Interviewer: The target is a helix-turn-helix protein from Alicyclobacillus, possibly just one domain of it, and the binder is a nanobody. Both are numbered straight along the chain.
Target sequence: MNSVVERIEKLRASRGVMKRQISLVCGKDASWYSKILSGERRLNIDDLEKISEYFGVHPCYFFSSIVDE
Starting nanobody, the first working design: QVQLVESGGGLVQAGDSLTLSCAASGRTDDIGIYGWFRQHPGKEREFVASIFVSSGRTYYADSVKGRFTISRDDVKNMVYLQMNSLKPEDTAVYYCAAEDSEIILGGTPPFDYWGQGTQVTVSS
The structures here are computed, and so is every change in binding; none of it has been measured. If S55V/S101N/L105Y/F111W went into the binder, would the complex with the target be more or less stable?

Designer: Ser55, in CDR2, hydrogen-bonds to the target's Glu49. The other three are in CDR3: Ser101 makes backbone hydrogen bonds to the target's Asn44 and Ile45, Leu105 packs against its Val4, and Phe111 against its Phe63. The prediction is less stable, so the working design stays as it is. The model gives no reliable placement for the variant, so its new contacts can't be read. One plausible cost is at 55, where valine's side chain can't hydrogen-bond to Glu49, but the four changes can't be separated.

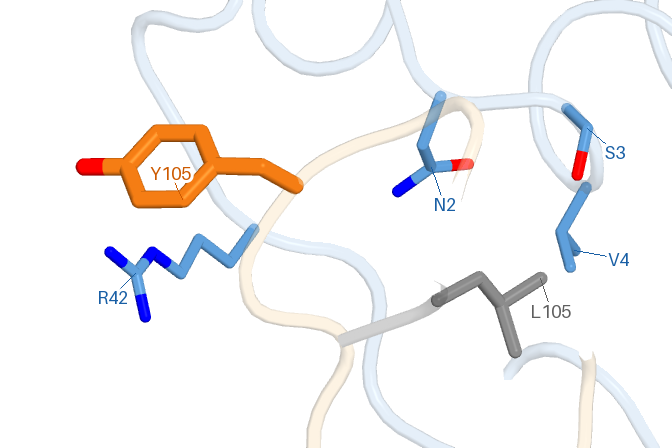
L105Y laid onto the earlier design's pose, with the old side chain gray, the new one orange and the target's Asn2, Ser3, Val4 and Arg42 blue. In every panel, a dashed line is a polar contact in that particular model; the text goes by what most predictions agree on, which may be fewer bonds.

Interviewer: What's the binding verdict on S101Y/I103L/P109S/P110N?

Designer: All four are in CDR3. Ser101 has the backbone bonds I just described. Ile103 packs on the target's Leu43, Asn44, Ile45 and Leu48 and pairs with Leu43 through the backbone. Pro109 rests on Ser65, and Pro110 on Phe63. The verdict is favorable: stronger predicted binding, and this becomes the working design. The binder shifts its pose. Tyr101 now packs on Asn44, Ile45 and Asp46 and hydrogen-bonds to Asn44 and Asp46, while Leu103 reaches Asn2 and Val4 and keeps Leu43. Ser109 gains a backbone link to Ser64, and Asn110 makes only light contact. Tyrosine probably helps by being both aromatic and polar, though the set was never split.

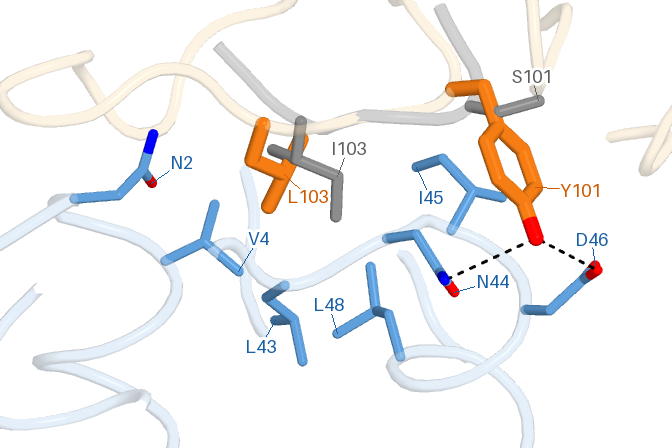
S101Y and I103L beside the target's Asn2, Val4, Leu43, Asn44, Ile45, Asp46 and Leu48.

Interviewer: Before I put I33V/E99D/L103F on the order sheet, tell me: does it hurt binding to the target?

Designer: Ile33, in CDR1, packs on the target's Ile45. In CDR3, Glu99 lies against Phe63, and Leu103 holds Asn2, Val4 and Leu43. Yes, predicted binding suffers badly, and the working design is unchanged. No dependable pose comes out, so the new contacts are unknown. Valine and aspartate are each smaller than what they replace, and phenylalanine is bulkier than leucine, so a poorer fit is a reasonable guess. Which substitution matters most is open.

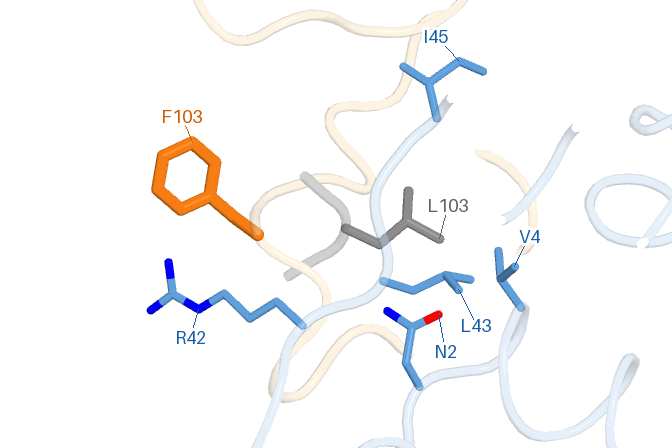
L103F beside the target's Asn2, Val4, Arg42, Leu43 and Ile45.

Interviewer: And I104S alone: would the complex be more or less stable?

Designer: Ile104 is in CDR3, and its only listed contact is a backbone hydrogen bond to the target's Asn2. More stable, by prediction, so Ser104 is carried forward. The contact itself doesn't change, so it can't explain the gain. Perhaps a small polar side chain is simply more at home next to polar Asn2 than a greasy one.

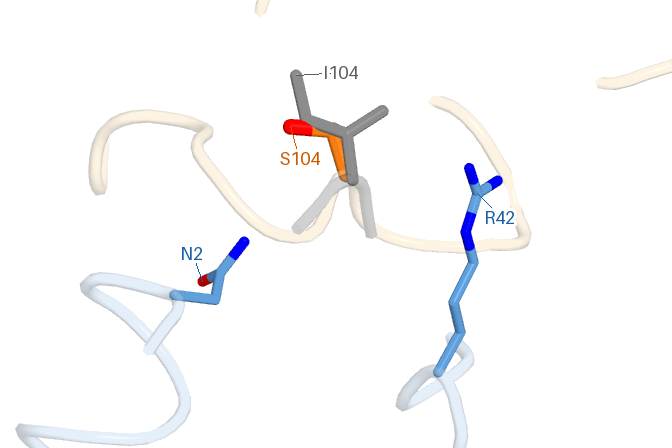
I104S beside the target's Asn2 and Arg42.

Interviewer: What's the verdict on S54R/E102N/G106S?

Designer: Ser54, in CDR2, only grazes the target's Asp46. In CDR3, Glu102 lightly touches Arg42, Leu43 and Asn44, and Gly106 has no steady contact. Favorable: the model expects stronger binding, and all three join the working design. Arg54 still only grazes Asp46, Asn102 gains a backbone hydrogen bond to Arg42, and Ser106 brushes Met1 and Asn2. Elsewhere, the binder's Arg45 now packs on Ile66 and Ser104 adds a side-chain hydrogen bond to Asn2, while Phe111 lets go of Cys60. Arginine's positive charge suits the acidic Asp46, which may contribute, but the credit belongs to the set.

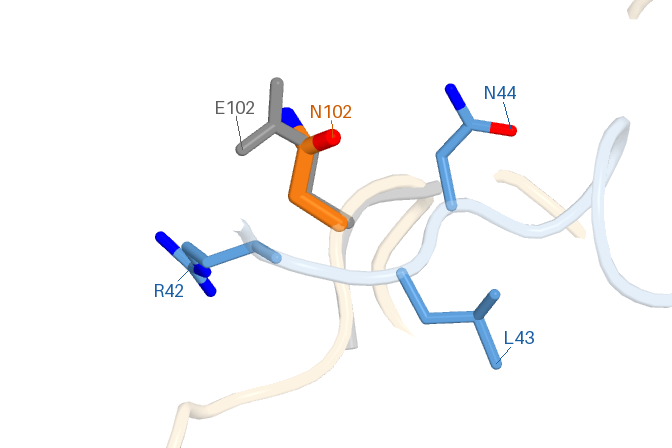
E102N beside the target's Arg42, Leu43 and Asn44.

Interviewer: Before G32D/Y59F/L103K/T108N goes on the order sheet: does it hurt binding?

Designer: Gly32, in CDR1, skims the target's Ile45. Tyr59, in CDR2, hydrogen-bonds to Glu49 and packs on it, His58 and Pro59. In CDR3, Leu103 sits against Val4, Leu43 and Phe63, with backbone bonds to Arg42 and Leu43, and Thr108 lightly meets Asn2 and Ser3. Yes, and by a large predicted margin; the working design stands. The variant's pose is too uncertain to read. Lysine would bring a charge into leucine's greasy surroundings, a likely problem, though not one this round isolates.

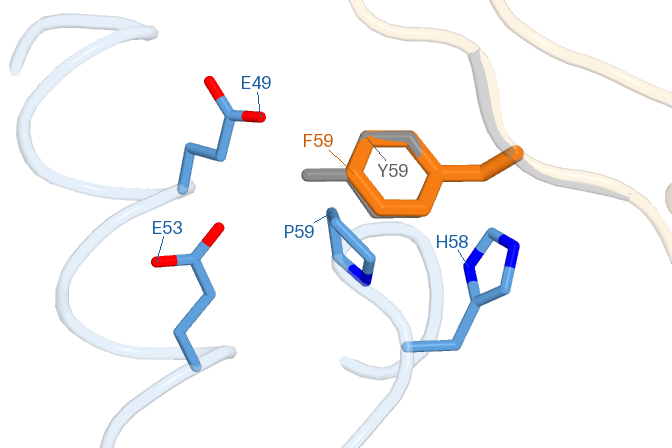
Y59F laid onto the earlier design's pose, with the target's Glu49, Glu53, His58 and Pro59.

Interviewer: If only S109P went in, more or less stable?

Designer: Ser109, in CDR3, packs on the target's Ser3 and Phe63 and shares a backbone hydrogen bond with Ser64. Less stable, the model says, so serine stays. Proline keeps Ser3 and Phe63 and adds Arg7 and Ser65, yet the link to Ser64 disappears. That loss probably outweighs the extra packing, since proline's ring restricts the backbone.

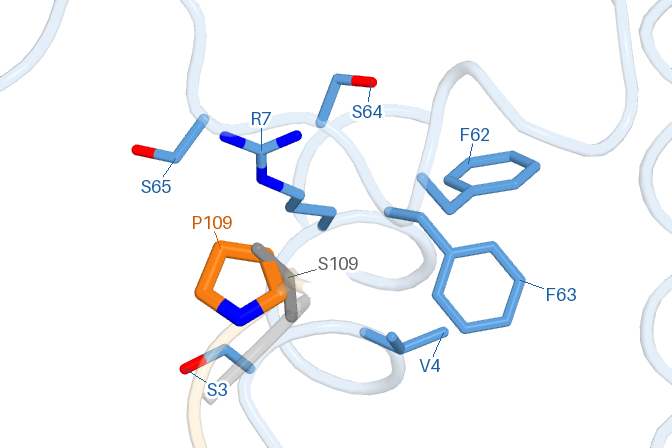
S109P beside the target's Ser3, Val4, Arg7, Phe62, Phe63, Ser64 and Ser65.

Interviewer: What about that same proline with two more changes, N102E/S106G/S109P? What's the verdict?

Designer: Asn102 has its backbone bond to the target's Arg42, Ser106 brushes Met1 and Asn2, and Ser109 is as before. Unfavorable: weaker predicted binding, and nothing is carried forward. Glu102 does form a salt bridge with Arg42, and Phe111 regains Cys60. Against that, Pro109 again lacks the Ser64 link, Ser104 loses both hydrogen bonds to Asn2, and Arg45 leaves Ile66. As the proline is unfavorable by itself, it may account for much of this; the new salt bridge doesn't rescue the set.

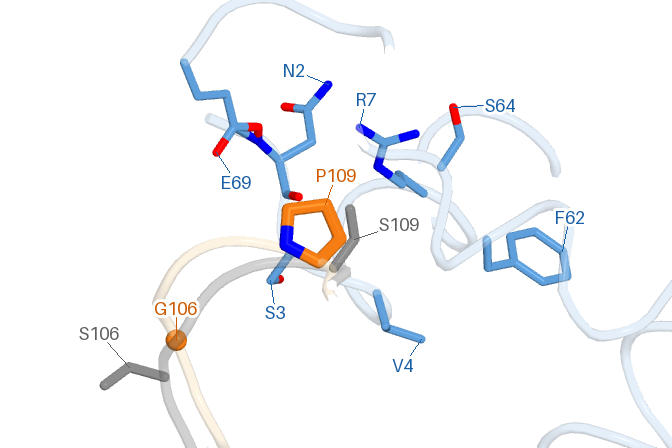
S106G and S109P beside the target's Asn2, Ser3, Val4, Arg7, Phe62, Ser64 and Glu69.

Interviewer: Before I put F52L/R54G/Y101W/S109N on the order sheet: does it hurt binding?

Designer: Phe52 and Arg54 are in CDR2. Phe52 packs on the target's Ile45, Glu49 and Pro59, and Arg54 grazes Asp46. In CDR3, Tyr101 grips Asn44, Ile45 and Asp46, and Ser109 holds Ser3, Phe63 and Ser64. Yes, severely, according to the prediction, so the working design is kept. With no trustworthy pose, the contacts can't say why. Glycine does remove the positive charge near Asp46, but that is one suspect among four.

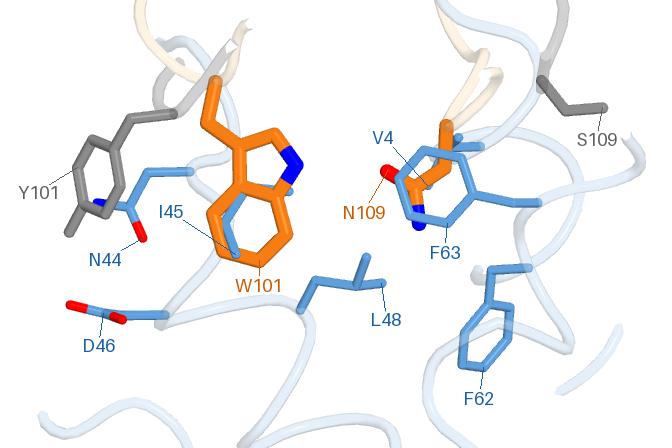
Y101W and S109N laid onto the earlier design's pose, with the target's Val4, Asn44, Ile45, Asp46, Leu48, Phe62 and Phe63.

Interviewer: F52E/Y101H/S104N: more or less stable?

Designer: Phe52 and Tyr101 have the contacts I just gave, and Ser104 hydrogen-bonds to the target's Asn2 through both backbone and side chain. Far less stable, by prediction; the working design remains. Again the model can't settle on a pose. Glutamate at 52 would put a negative charge near the target's own Glu49, so repulsion is a fair suspicion, but the other two changes could matter as well.

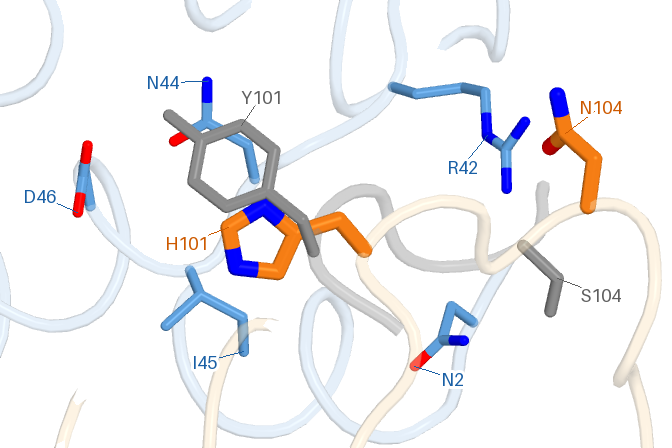
Y101H and S104N laid onto the earlier design's pose, with the target's Asn2, Arg42, Asn44, Ile45 and Asp46.

Interviewer: And the verdict on G32S/E99K/S106L/F111V?

Designer: Gly32 skims the target's Ile45, Glu99 and Phe111 both pack on Phe63, and Ser106 brushes Met1 and Asn2. Strongly unfavorable: much weaker predicted binding, and no change to the working design. The pose is unreliable here too. Valine gives up the aromatic ring facing Phe63, which may be part of the cost, though the round doesn't isolate it.

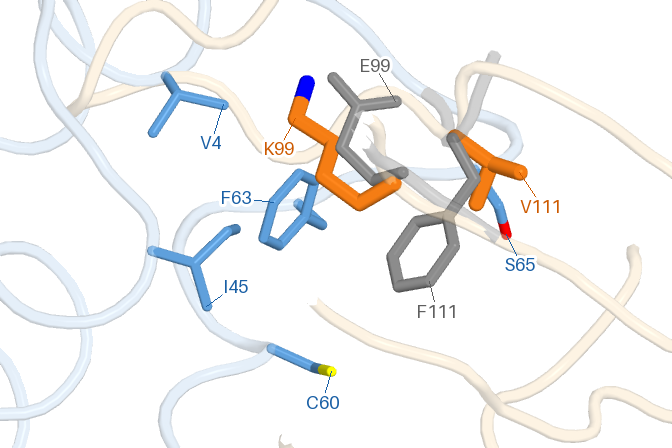
E99K and F111V laid onto the earlier design's pose, with the target's Val4, Ile45, Cys60, Phe63 and Ser65.

Interviewer: Before T108S goes on the order sheet: does it hurt binding?

Designer: Thr108, in CDR3, makes only light contact with the target's Asn2 and Ser3. No, it's predicted to be essentially neutral, and threonine stays for now. Ser108 touches the same two residues. Elsewhere Tyr59 gains a hydrogen bond to Glu53 and Phe111 regains Cys60, while Arg45 loses Ile66. Serine is just a slightly smaller hydroxyl side chain, so a small effect is unsurprising.

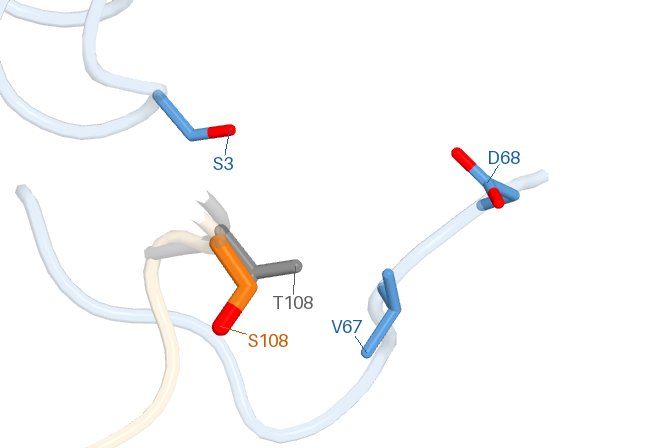
T108S beside the target's Ser3, Val67 and Asp68.

Interviewer: If S55H/N102D/G107L went in, would the complex be more or less stable?

Designer: Ser55 now barely meets the target's Glu49, Asn102 has its backbone bond to Arg42, and Gly107 makes backbone hydrogen bonds to Ser3. About equally stable, the model predicts, so the working design is left alone. His55 hydrogen-bonds to Glu49 and Asp102 forms a salt bridge with Arg42, but Leu107 has no steady contact. Leu103 also loses Val4, and Arg57 loses Glu49. Gains and losses may roughly cancel.

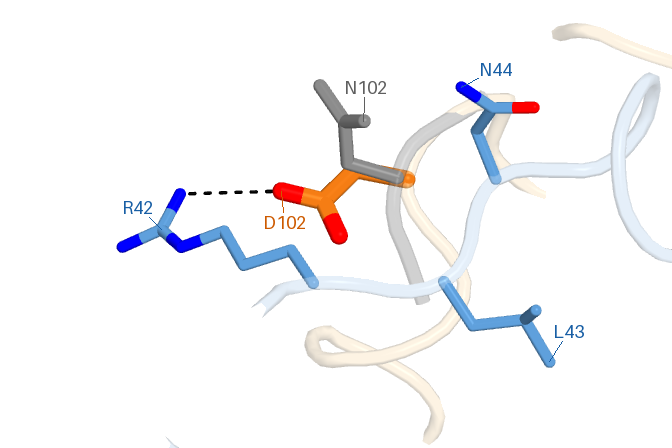
N102D beside the target's Arg42, Leu43 and Asn44.

Interviewer: What's the verdict on G107K alone?

Designer: Gly107 is the one with the backbone bonds to the target's Ser3. Unfavorable: weaker predicted binding, so glycine stays. Lys107 pairs with Val4 through the backbone instead and packs on Val4 and Phe63. Meanwhile Ser104 drops both hydrogen bonds to Asn2, and Arg45 leaves Ile66. A charged side chain is probably a poor match for two greasy neighbors.

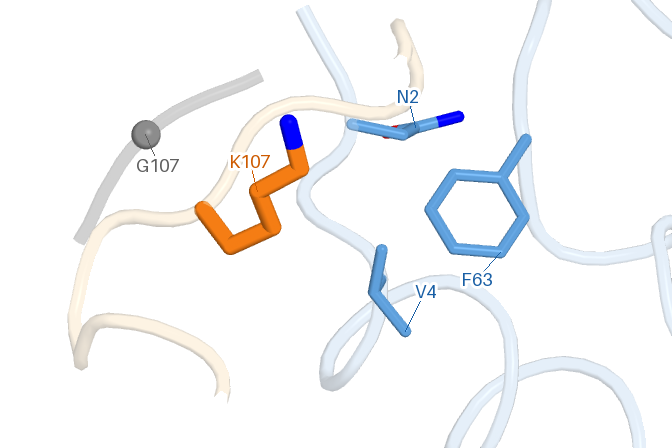
G107K beside the target's Asn2, Val4 and Phe63.

Interviewer: Before I put S55H/Y101L/S109Y on the order sheet: does it hurt binding?

Designer: Ser55 grazes the target's Glu49, Tyr101 holds Asn44, Ile45 and Asp46, and Ser109 meets Ser3, Phe63 and Ser64. Yes, predicted binding drops sharply, and the working design survives. No clear pose emerges. Leucine can't replace tyrosine's side-chain hydrogen bonds to Asn44 and Asp46, a likely loss. His55 was tolerated in an earlier set, which points toward the other two without proving it.

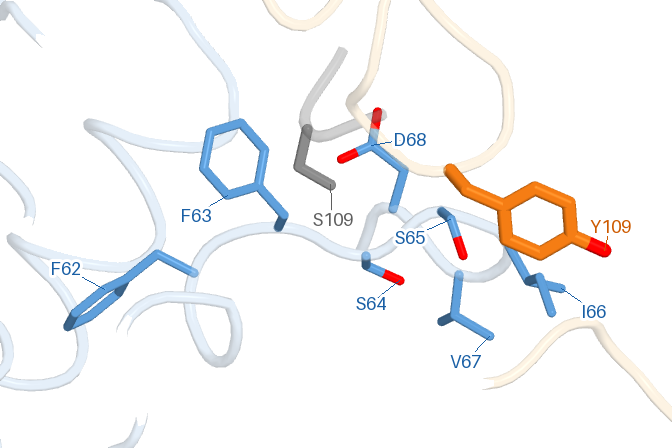
S109Y laid onto the earlier design's pose, with the target's Phe62, Phe63, Ser64, Ser65, Ile66, Val67 and Asp68.

Interviewer: L103Y alone: more or less stable?

Designer: Leu103 packs on the target's Val4, Leu43 and Phe63, with backbone bonds to Arg42 and Leu43. Much less stable, by prediction, so leucine is kept. Tyr103 still reaches Val4 and Phe63 and keeps the backbone pairing with Leu43, but it loses its packing there and the bond to Arg42. Nearby, Leu105 and Ser104 each lose a hydrogen bond to Asn2. The larger, more polar side chain probably fits this greasy spot badly.

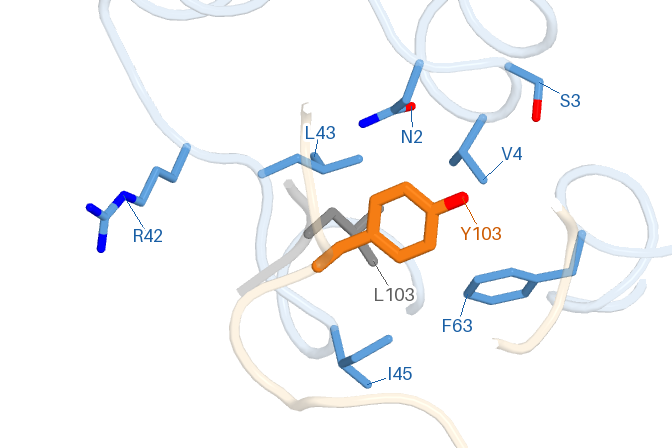
L103Y beside the target's Asn2, Ser3, Val4, Arg42, Leu43, Ile45 and Phe63.

Interviewer: And the verdict on F111T?

Designer: Phe111, at the end of CDR3, packs on the target's Phe63. Clearly unfavorable: far weaker predicted binding, and phenylalanine stays. Thr111 has no steady contact at all. Asp112 picks up a hydrogen bond to Ser65, but Leu105 loses Asn2 and Gly39, and Arg45 loses Ile66. The likely reason is the missing aromatic ring, which a small polar side chain can't replace.

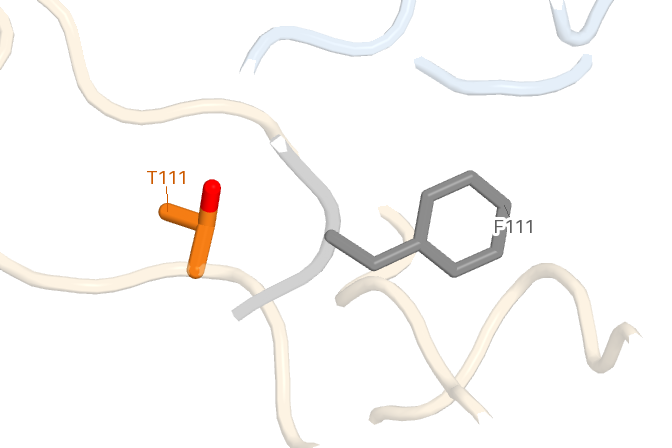
F111T, with the old binder laid onto the new pose and no target residue close enough to be drawn.

Interviewer: Before E99P/D100R/T108S goes on the order sheet: does it hurt binding?

Designer: Glu99 packs on the target's Phe63, Asp100 just touches Ile45, and Thr108 brushes Asn2 and Ser3. No, it's actually predicted to help, and all three enter the working design. Pro99 still packs on Phe63, Arg100 still just touches Ile45, and Ser108 brushes only Ser3. The contacts don't explain the gain: Arg57 and Tyr59 both lose Glu49, and Tyr101 loses its hydrogen bond to Asn44. Uncharged proline may suit Phe63 better than glutamate does. T108S looked neutral alone, so the other two are likelier contributors.

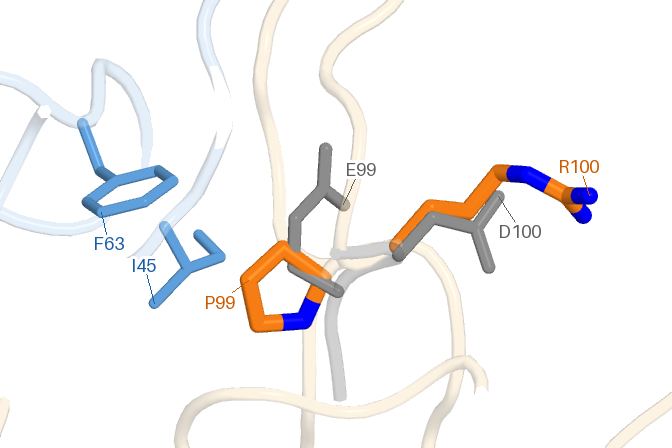
E99P and D100R beside the target's Ile45 and Phe63.

Interviewer: So where does the working design end up?

Designer: This last version is the best overall, with predicted binding far stronger than the starting nanobody's.
Final design: QVQLVESGGGLVQAGDSLTLSCAASGRTDDIGIYGWFRQHPGKEREFVASIFVRSGRTYYADSVKGRFTISRDDVKNMVYLQMNSLKPEDTAVYYCAAPRYNLSLSGSSNFDYWGQGTQVTVSS

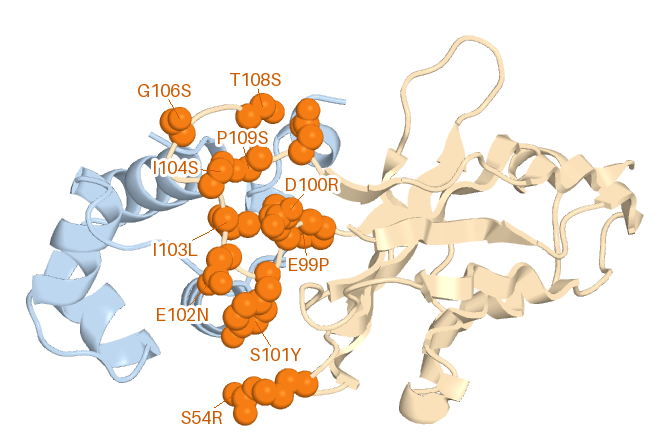
The whole final complex, with the target pale blue, the binder pale orange and the side chains that differ from the start as orange spheres.

Interviewer: What does this target want from a binder?

Designer: The predictions favor a greasy core with polar and charged contacts around it. Position 111 should be phenylalanine, facing the target's Phe63: threonine alone was very costly, and valine and tryptophan appeared only in losing sets. Position 103 favors leucine against Val4 and Leu43. Tyrosine alone was very costly there, and phenylalanine and lysine fell with their sets.

Tyr101 looks valuable for spanning Asn44, Ile45 and Asp46; it arrived in a winning set, and every set replacing it lost. Phe52 and Ile33, both on Ile45, also look worth keeping, though neither was tested alone.

Around that core, charge should be opposite. In the final model Arg54 pairs with Asp46, and Arg57 with Glu53. Ser104 suits Asn2, and that gain was seen in isolation. Position 102 seems more forgiving, since a salt bridge to Arg42 brought no clear predicted benefit.

Interviewer: And what should I avoid?

Designer: Proline at 109, which cost predicted binding by itself, and lysine at 107, where glycine does better, although leucine was tolerated within a neutral set. I'd also keep charges away from Val4 and Phe63. Position 108 accepts threonine or serine about equally, so effort is better spent elsewhere.